Interviewer: What surface does the binder cover on this target, a PIN domain-containing protein from Thermoprotei?

Designer: Mainly a helical face that mixes hydrophobic and charged side chains. The binder is a helical miniprotein of 67 residues. All structures and effects on binding here are computed, not measured.

Interviewer: The target's sequence is: MMWGEKRAVRRVVVDTSLLMCSVEIGRNVAELIAESIEGALEIIVPSVVLEELDRLAESRGRRGILARIARLQVEKLMWEGQCKMLEVEPLKHDADAAIIELAAELDAYLASADEELRRRARRLGVRVLAYRRASRSLE

The starting binder, our initial running best, is: SPADIILALYKDPGNQEAIDAFEKALENDDSILEVFETFEEVLQEAIKNGNKDKEKLKKVFLERLLQ

Each step edits the binder, beginning with Phe39Tyr + Ile47Gly. Phe39 rests on the target's Leu72, and Ile47 on its Trp79. Is binding preserved, improved or reduced?

Designer: Greatly reduced, in the prediction. Tyr39 still meets Leu72, but Gly47 hardly reaches Trp79, and the binder's Tyr10 loses that ring too. Uncovering the tryptophan probably costs most, though the edits come together.

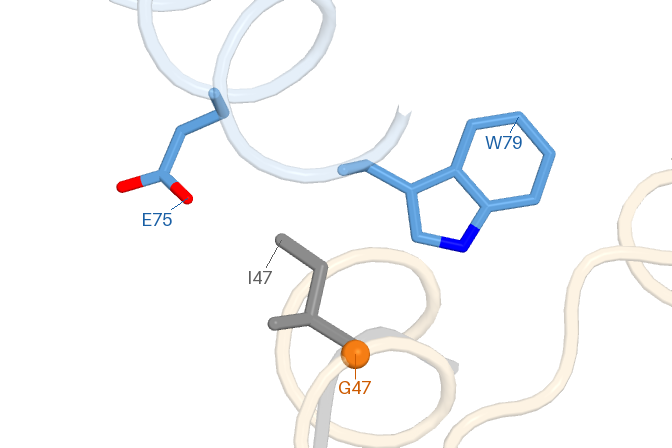
Ile47Gly beside the target's Glu75 and Trp79, with the old side chain gray, the new one orange and target residues blue. In every panel, a dashed line is a polar contact in that particular model; the text counts only contacts that most of the models share.

Interviewer: Lys56 has no lasting contact with the target. Is Lys56Ser a neutral change?

Designer: No, it's predicted to be beneficial, and becomes the running best. Ser56 makes no steady contact either. The binder's Lys52 settles against the target's Trp79 while some other contacts vanish, so the gain has no clear explanation.

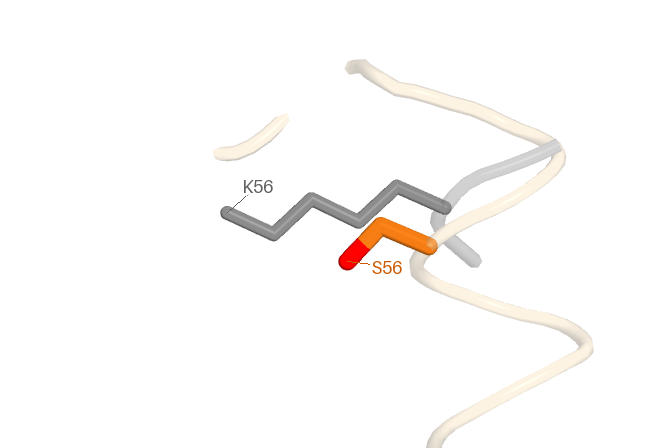
Lys56Ser, with no target residue near enough to draw.

Interviewer: Asn51 now only grazes the target's Trp79. Does Asn51Asp lose or gain affinity relative to the running best?

Designer: Neither, by the prediction, so it is set aside. Aspartate grazes the ring just as lightly, and its charge seems to matter little.

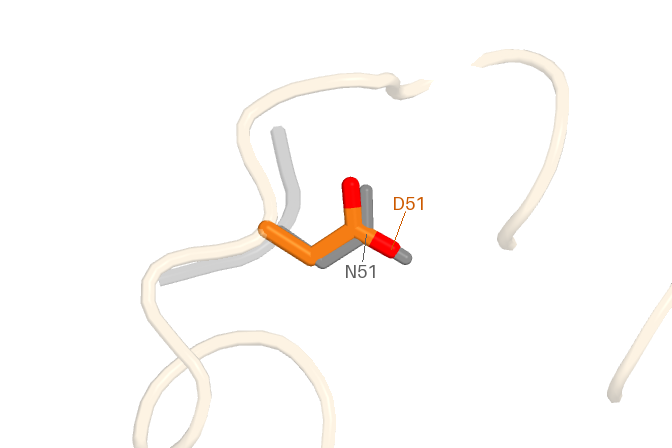
Asn51Asp, with no target residue close enough to show.

Interviewer: Next is Gly14Glu + Phe36Asn + Leu43Ala + Gln44Glu. On the target, Gly14 skims Val23 and Gly26, Phe36 covers Arg68 and Leu72, Leu43 meets Trp79, and Gln44 hydrogen-bonds to Glu75. Would this be a step backward?

Designer: Yes, predicted binding worsens sharply, and the binder can't be placed reliably. Plausibly, shrinking two hydrophobic side chains and putting an acid beside the target's Glu75 both hurt.

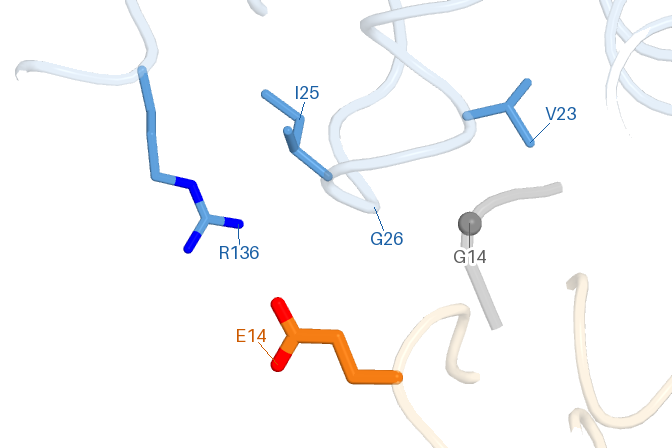
Gly14Glu, overlaid on the earlier pose, near the target's Val23, Ile25, Gly26 and Arg136.

Interviewer: Take Leu9Asn + Gln16Val + Asp20Glu + Leu33Ala. Leu9 touches the target's Ile69, Gln16 hydrogen-bonds to its backbone at Val23 and Glu24, Asp20 pairs with Arg62, and Leu33 lies against Arg68. True or false: this strengthens binding.

Designer: False; predicted binding gets much weaker, with no trustworthy arrangement of the complex. Valine's side chain cannot hydrogen-bond and both leucines lose hydrophobic surface, so several losses may add up.

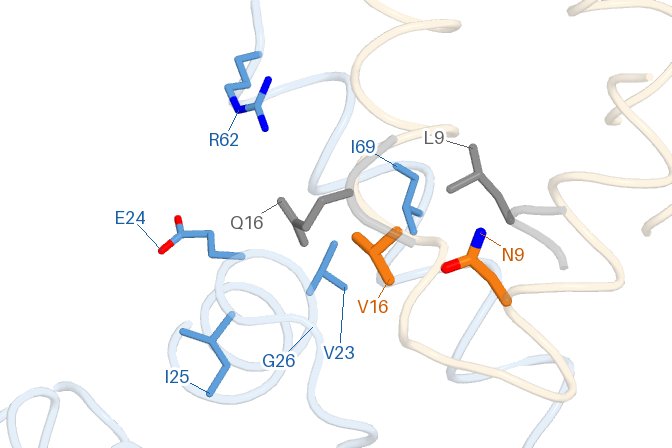
Gln16Val and Leu9Asn, overlaid on the earlier pose, with the target's Val23 to Gly26, Arg62 and Ile69.

Interviewer: Now Gly14Val + Glu37Asp + Ile47Met + Asn51Asp. Gly14 skims the target's Val23 and Gly26, Glu37 forms a salt bridge with its Arg68, Ile47 rests on Trp79, and Asn51 grazes that ring. Would this strengthen the grip?

Designer: Yes, it strengthens predicted binding, and all these edits enter the running best. Val14 lies across the target's loop at Gly26, Arg27 and Asn28, while Met47 spans Met78 and Trp79. Asp37 keeps the bridge, and Asp51 stays marginal. The added packing probably helps, though no edit can claim the gain alone.

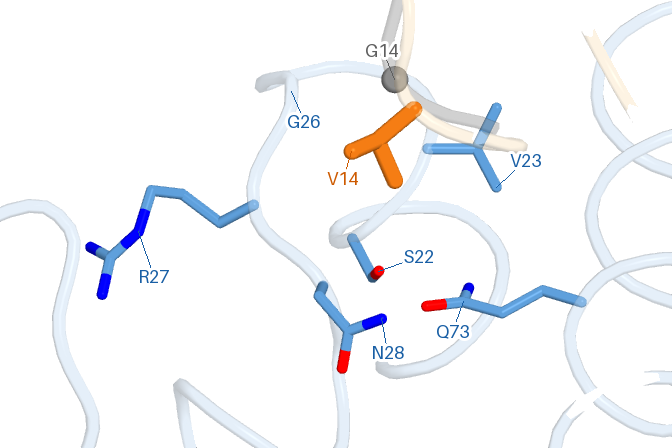
Gly14Val among the target's Ser22, Val23, Gly26, Arg27, Asn28 and Gln73.

Interviewer: In Tyr10Phe + Glu40Met, Tyr10 leans on the target's Lys76 and shares a backbone hydrogen bond with it, while Glu40 sits near the target's Glu75. Is binding preserved, improved or reduced?

Designer: Improved, as modelled, making this the running best. Phe10 keeps both Lys76 contacts and adds Trp79. Met40 lies along the target's Arg71, Leu72 and Glu75, whose carbon segments suit a flexible hydrophobic partner. Removing the repulsion between acids probably contributes too.

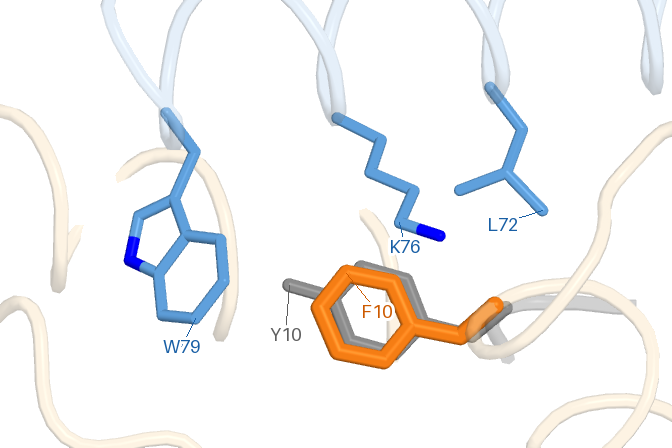
Tyr10Phe with the target's Leu72, Lys76 and Trp79.

Interviewer: Consider Lys11Glu + Val14Asn + Phe22Met + Lys52Trp. Lys11 has a backbone hydrogen bond with the target's Lys76, Val14 covers its loop, Phe22 touches Ile65, and Lys52 brushes Trp79. Is this neutral?

Designer: No, it's predicted to be very detrimental, so it is dropped. Met22 adds the target's Ile69 and Trp52 presses on Trp79, but Asn14 misses Asn28, and binder positions 10 and 11 lose their hydrogen bonds to Lys76. Those losses apparently outweigh the gains.

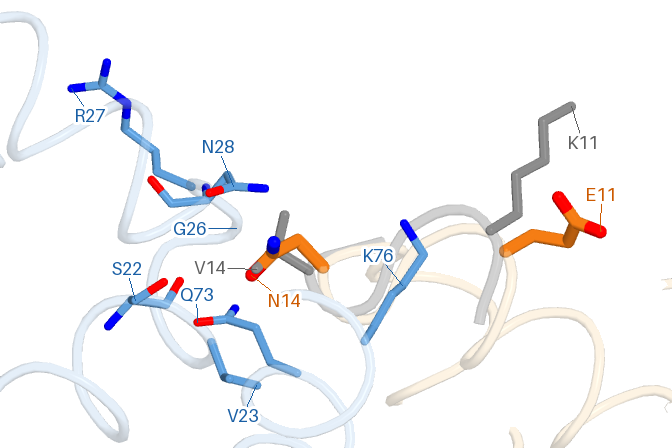
Val14Asn and Lys11Glu with the target's Gly26 to Asn28, Gln73 and Lys76.

Interviewer: Then Lys11Leu + Val14Ala + Ile19Tyr + Phe22Met. Lys11, Val14 and Phe22 start with those same partners, and Ile19 touches the target's Ile69. Does affinity rise or fall?

Designer: Predicted affinity falls steeply. Leu11 keeps its bond, and Tyr19 adds the target's Arg62, Ile65 and Leu66. But Ala14 reaches only Gly26, Met22 nearly loses contact, and the binder's Gln16 lets go of Val23 and Gly26. A looser hold around the loop may be responsible.

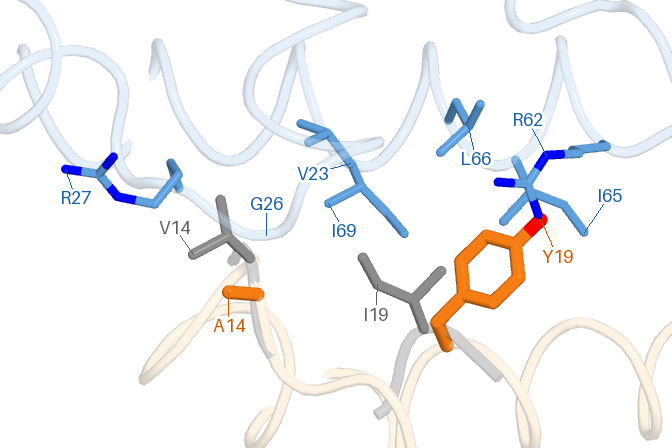
Ile19Tyr and Val14Ala with the target's Val23, Gly26, Arg27, Arg62, Ile65, Leu66 and Ile69.

Interviewer: What about Val42Ala + Met47Ile + Lys54Pro + Lys59Gln? Val42 and Lys59 lack steady partners, Met47 covers the target's Met78 and Trp79, and Lys54 touches Trp79. A step backward?

Designer: No, more like standing still in the prediction, and the running best stays. Ile47 covers both residues plus Glu75, Pro54 still meets Trp79, and the others remain uninvolved. Position 47 seems not to need methionine specifically.

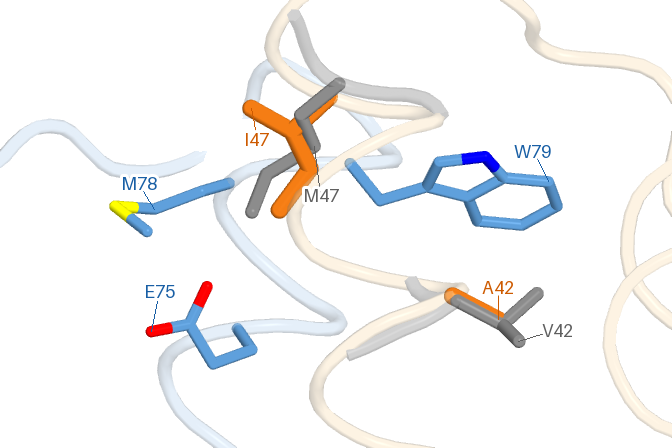
Met47Ile and Val42Ala with the target's Glu75, Met78 and Trp79.

Interviewer: Take Phe10Tyr + Val14Thr + Gln16Lys + Lys52Ser. On the target, Phe10 holds Lys76 and Trp79, Val14 covers the loop, Gln16 touches Gly26 and hydrogen-bonds to Val23's backbone, and Lys52 brushes Trp79. True or false: binding strengthens.

Designer: False; it's computed to be far weaker. Tyr10 loses Trp79 and its backbone bond, Thr14 misses Asn28, Lys16 makes only glancing contact, and Ser52 stays peripheral. The hold likely loosens at both the loop and the tryptophan.

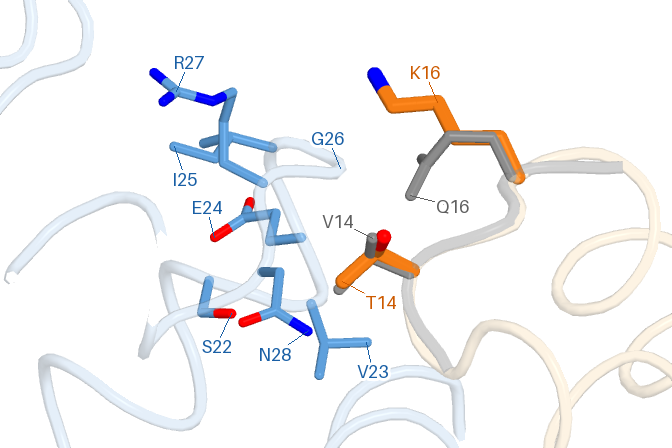
Val14Thr and Gln16Lys along the target's Ser22 to Asn28.

Interviewer: In Phe10Ser + Ala46Gln, Phe10 again starts on the target's Lys76 and Trp79, and Ala46 scarcely reaches Trp79. Would this tighten the grip?

Designer: No, it weakens the modelled grip. Gln46 gains the tryptophan, but Ser10 hardly touches anything, and the binder's Lys11 and Asp51 lose backbone hydrogen bonds. Serine is probably too small to replace the ring.

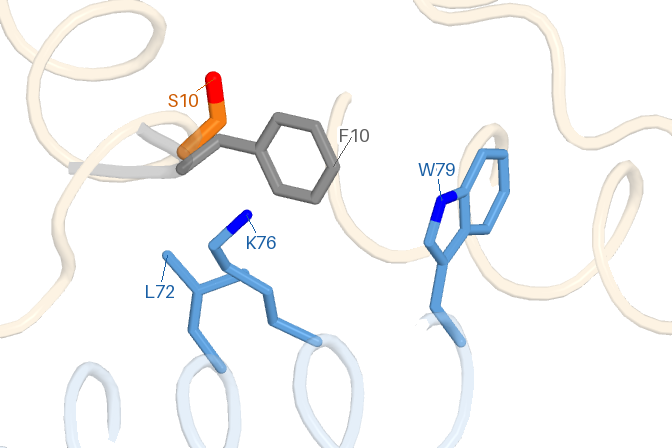
Phe10Ser near the target's Leu72, Lys76 and Trp79.

Interviewer: For Asp37Gln + Met47Phe, Asp37 bridges to the target's Arg68, and Met47 covers its Met78 and Trp79. Is binding preserved, improved or reduced?

Designer: Preserved, in the prediction, so the running best stands. Phe47 covers the same pair, while Gln37 has no lasting partner. The salt bridge looks dispensable, unless phenylalanine offsets its loss.

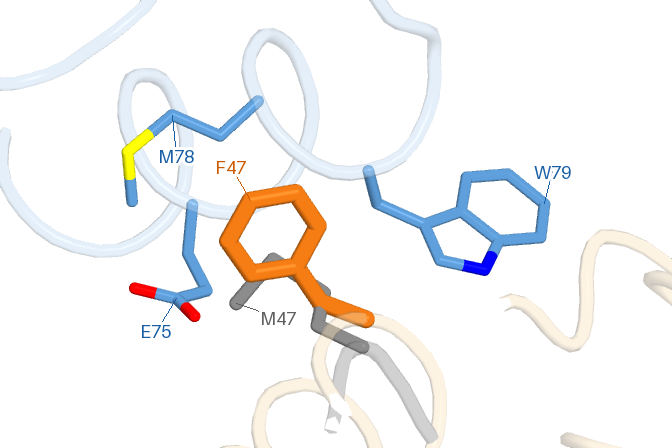
Met47Phe against the target's Glu75, Met78 and Trp79.

Interviewer: Now Pro13Leu + Leu26Trp + Leu33Trp + Asp51Phe. Pro13 touches the target's Gln73 and Lys76, Leu26 its Ile65, and Leu33 its Arg68, while Asp51 now has a backbone hydrogen bond with Trp79. Is this neutral?

Designer: No, it's predicted to be detrimental, and the binder sits differently. Trp26 keeps Ile65, but Trp33 moves to the target's Arg60, Gly61 and Ile65, Leu13 loses Gln73, and Phe51 disengages. The added bulk may force the shift.

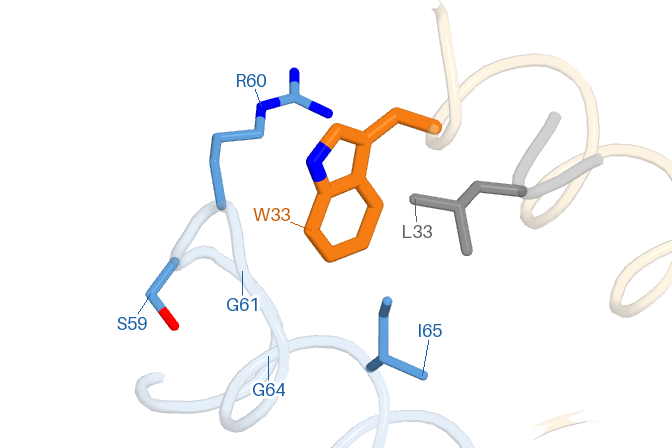
Leu33Trp, with the old binder overlaid on the new pose, by the target's Ser59 to Gly61, Gly64 and Ile65.

Interviewer: Consider Gln16Glu + Leu33Trp + Leu43Glu + Gln44Asn. On the target, Gln16 holds Val23 and Gly26, Leu33 meets Arg68, Leu43 touches Glu75 and Trp79, and Gln44 hydrogen-bonds to Glu75. Does it lose or gain affinity?

Designer: It loses a great deal of predicted affinity. Trp33 adds the target's Arg60 and Ile65, but Glu16 detaches, and Glu43 and Asn44 make only faint contact. An acid likely fits poorly between Glu75 and a tryptophan, and asparagine may be too short.

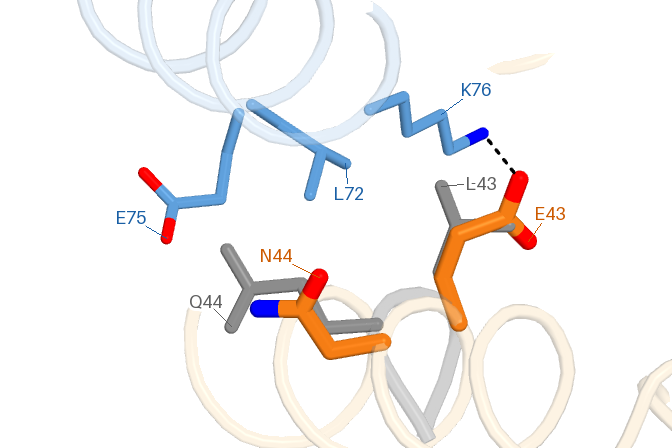
Leu43Glu and Gln44Asn, with the old binder overlaid on the new pose, near the target's Leu72, Glu75 and Lys76.

Interviewer: Ile19 rests on the target's Ile69. Would Ile19Ser be a step backward?

Designer: No, predicted binding holds level, and the edit isn't kept. Ser19 hardly reaches Ile69, which suggests that this contact contributes little.

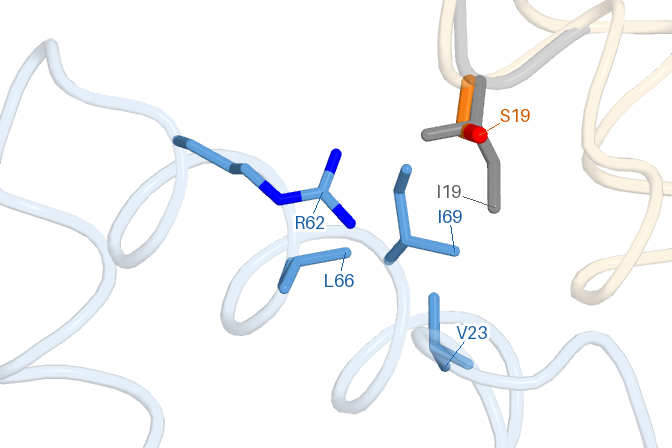
Ile19Ser with the target's Val23, Arg62, Leu66 and Ile69.

Interviewer: Which design is best overall?

Designer: The one carrying Tyr10Phe + Gly14Val + Glu37Asp + Glu40Met + Ile47Met + Asn51Asp + Lys56Ser. It is predicted to bind far better than the start, with a confidently modelled interface.

Its sequence is: SPADIILALFKDPVNQEAIDAFEKALENDDSILEVFDTFMEVLQEAMKNGDKDKESLKKVFLERLLQ

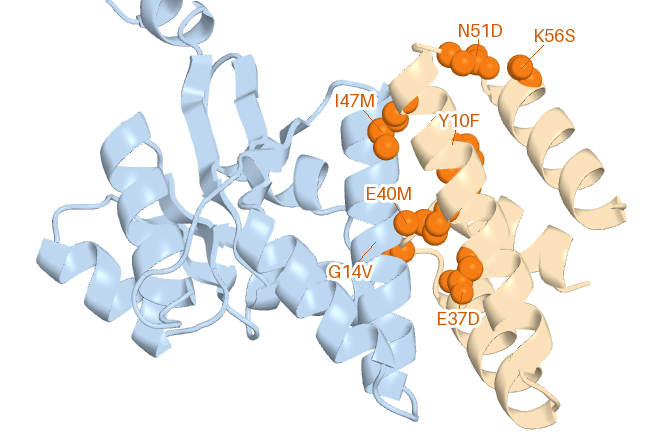
The final complex, with the target pale blue, the binder pale orange and side chains that differ from the start as orange spheres.

Interviewer: So what does this target want from a binder?

Designer: The predictions favor hydrophobic cover around the target's Leu72 and Trp79: phenylalanine at binder positions 10, 36 and 39, methionine at 40, leucine at 43, and methionine, isoleucine or phenylalanine at 47. They favor Val14 on the target's loop, Gln16 bonded to the backbone beside it, Gln44 facing Glu75, and intact backbone bonds to Lys76. The binder's Asp20 and Glu23 pair with the target's Arg62, though their value is never isolated, while positions 19 and 37 look forgiving.

The things to avoid are tiny side chains at 10 or 47, acids facing the target's Glu75, smaller or polar replacements for Val14, and tryptophan at 33. Most of that evidence comes from combined edits, so it says more about patches than about single residues.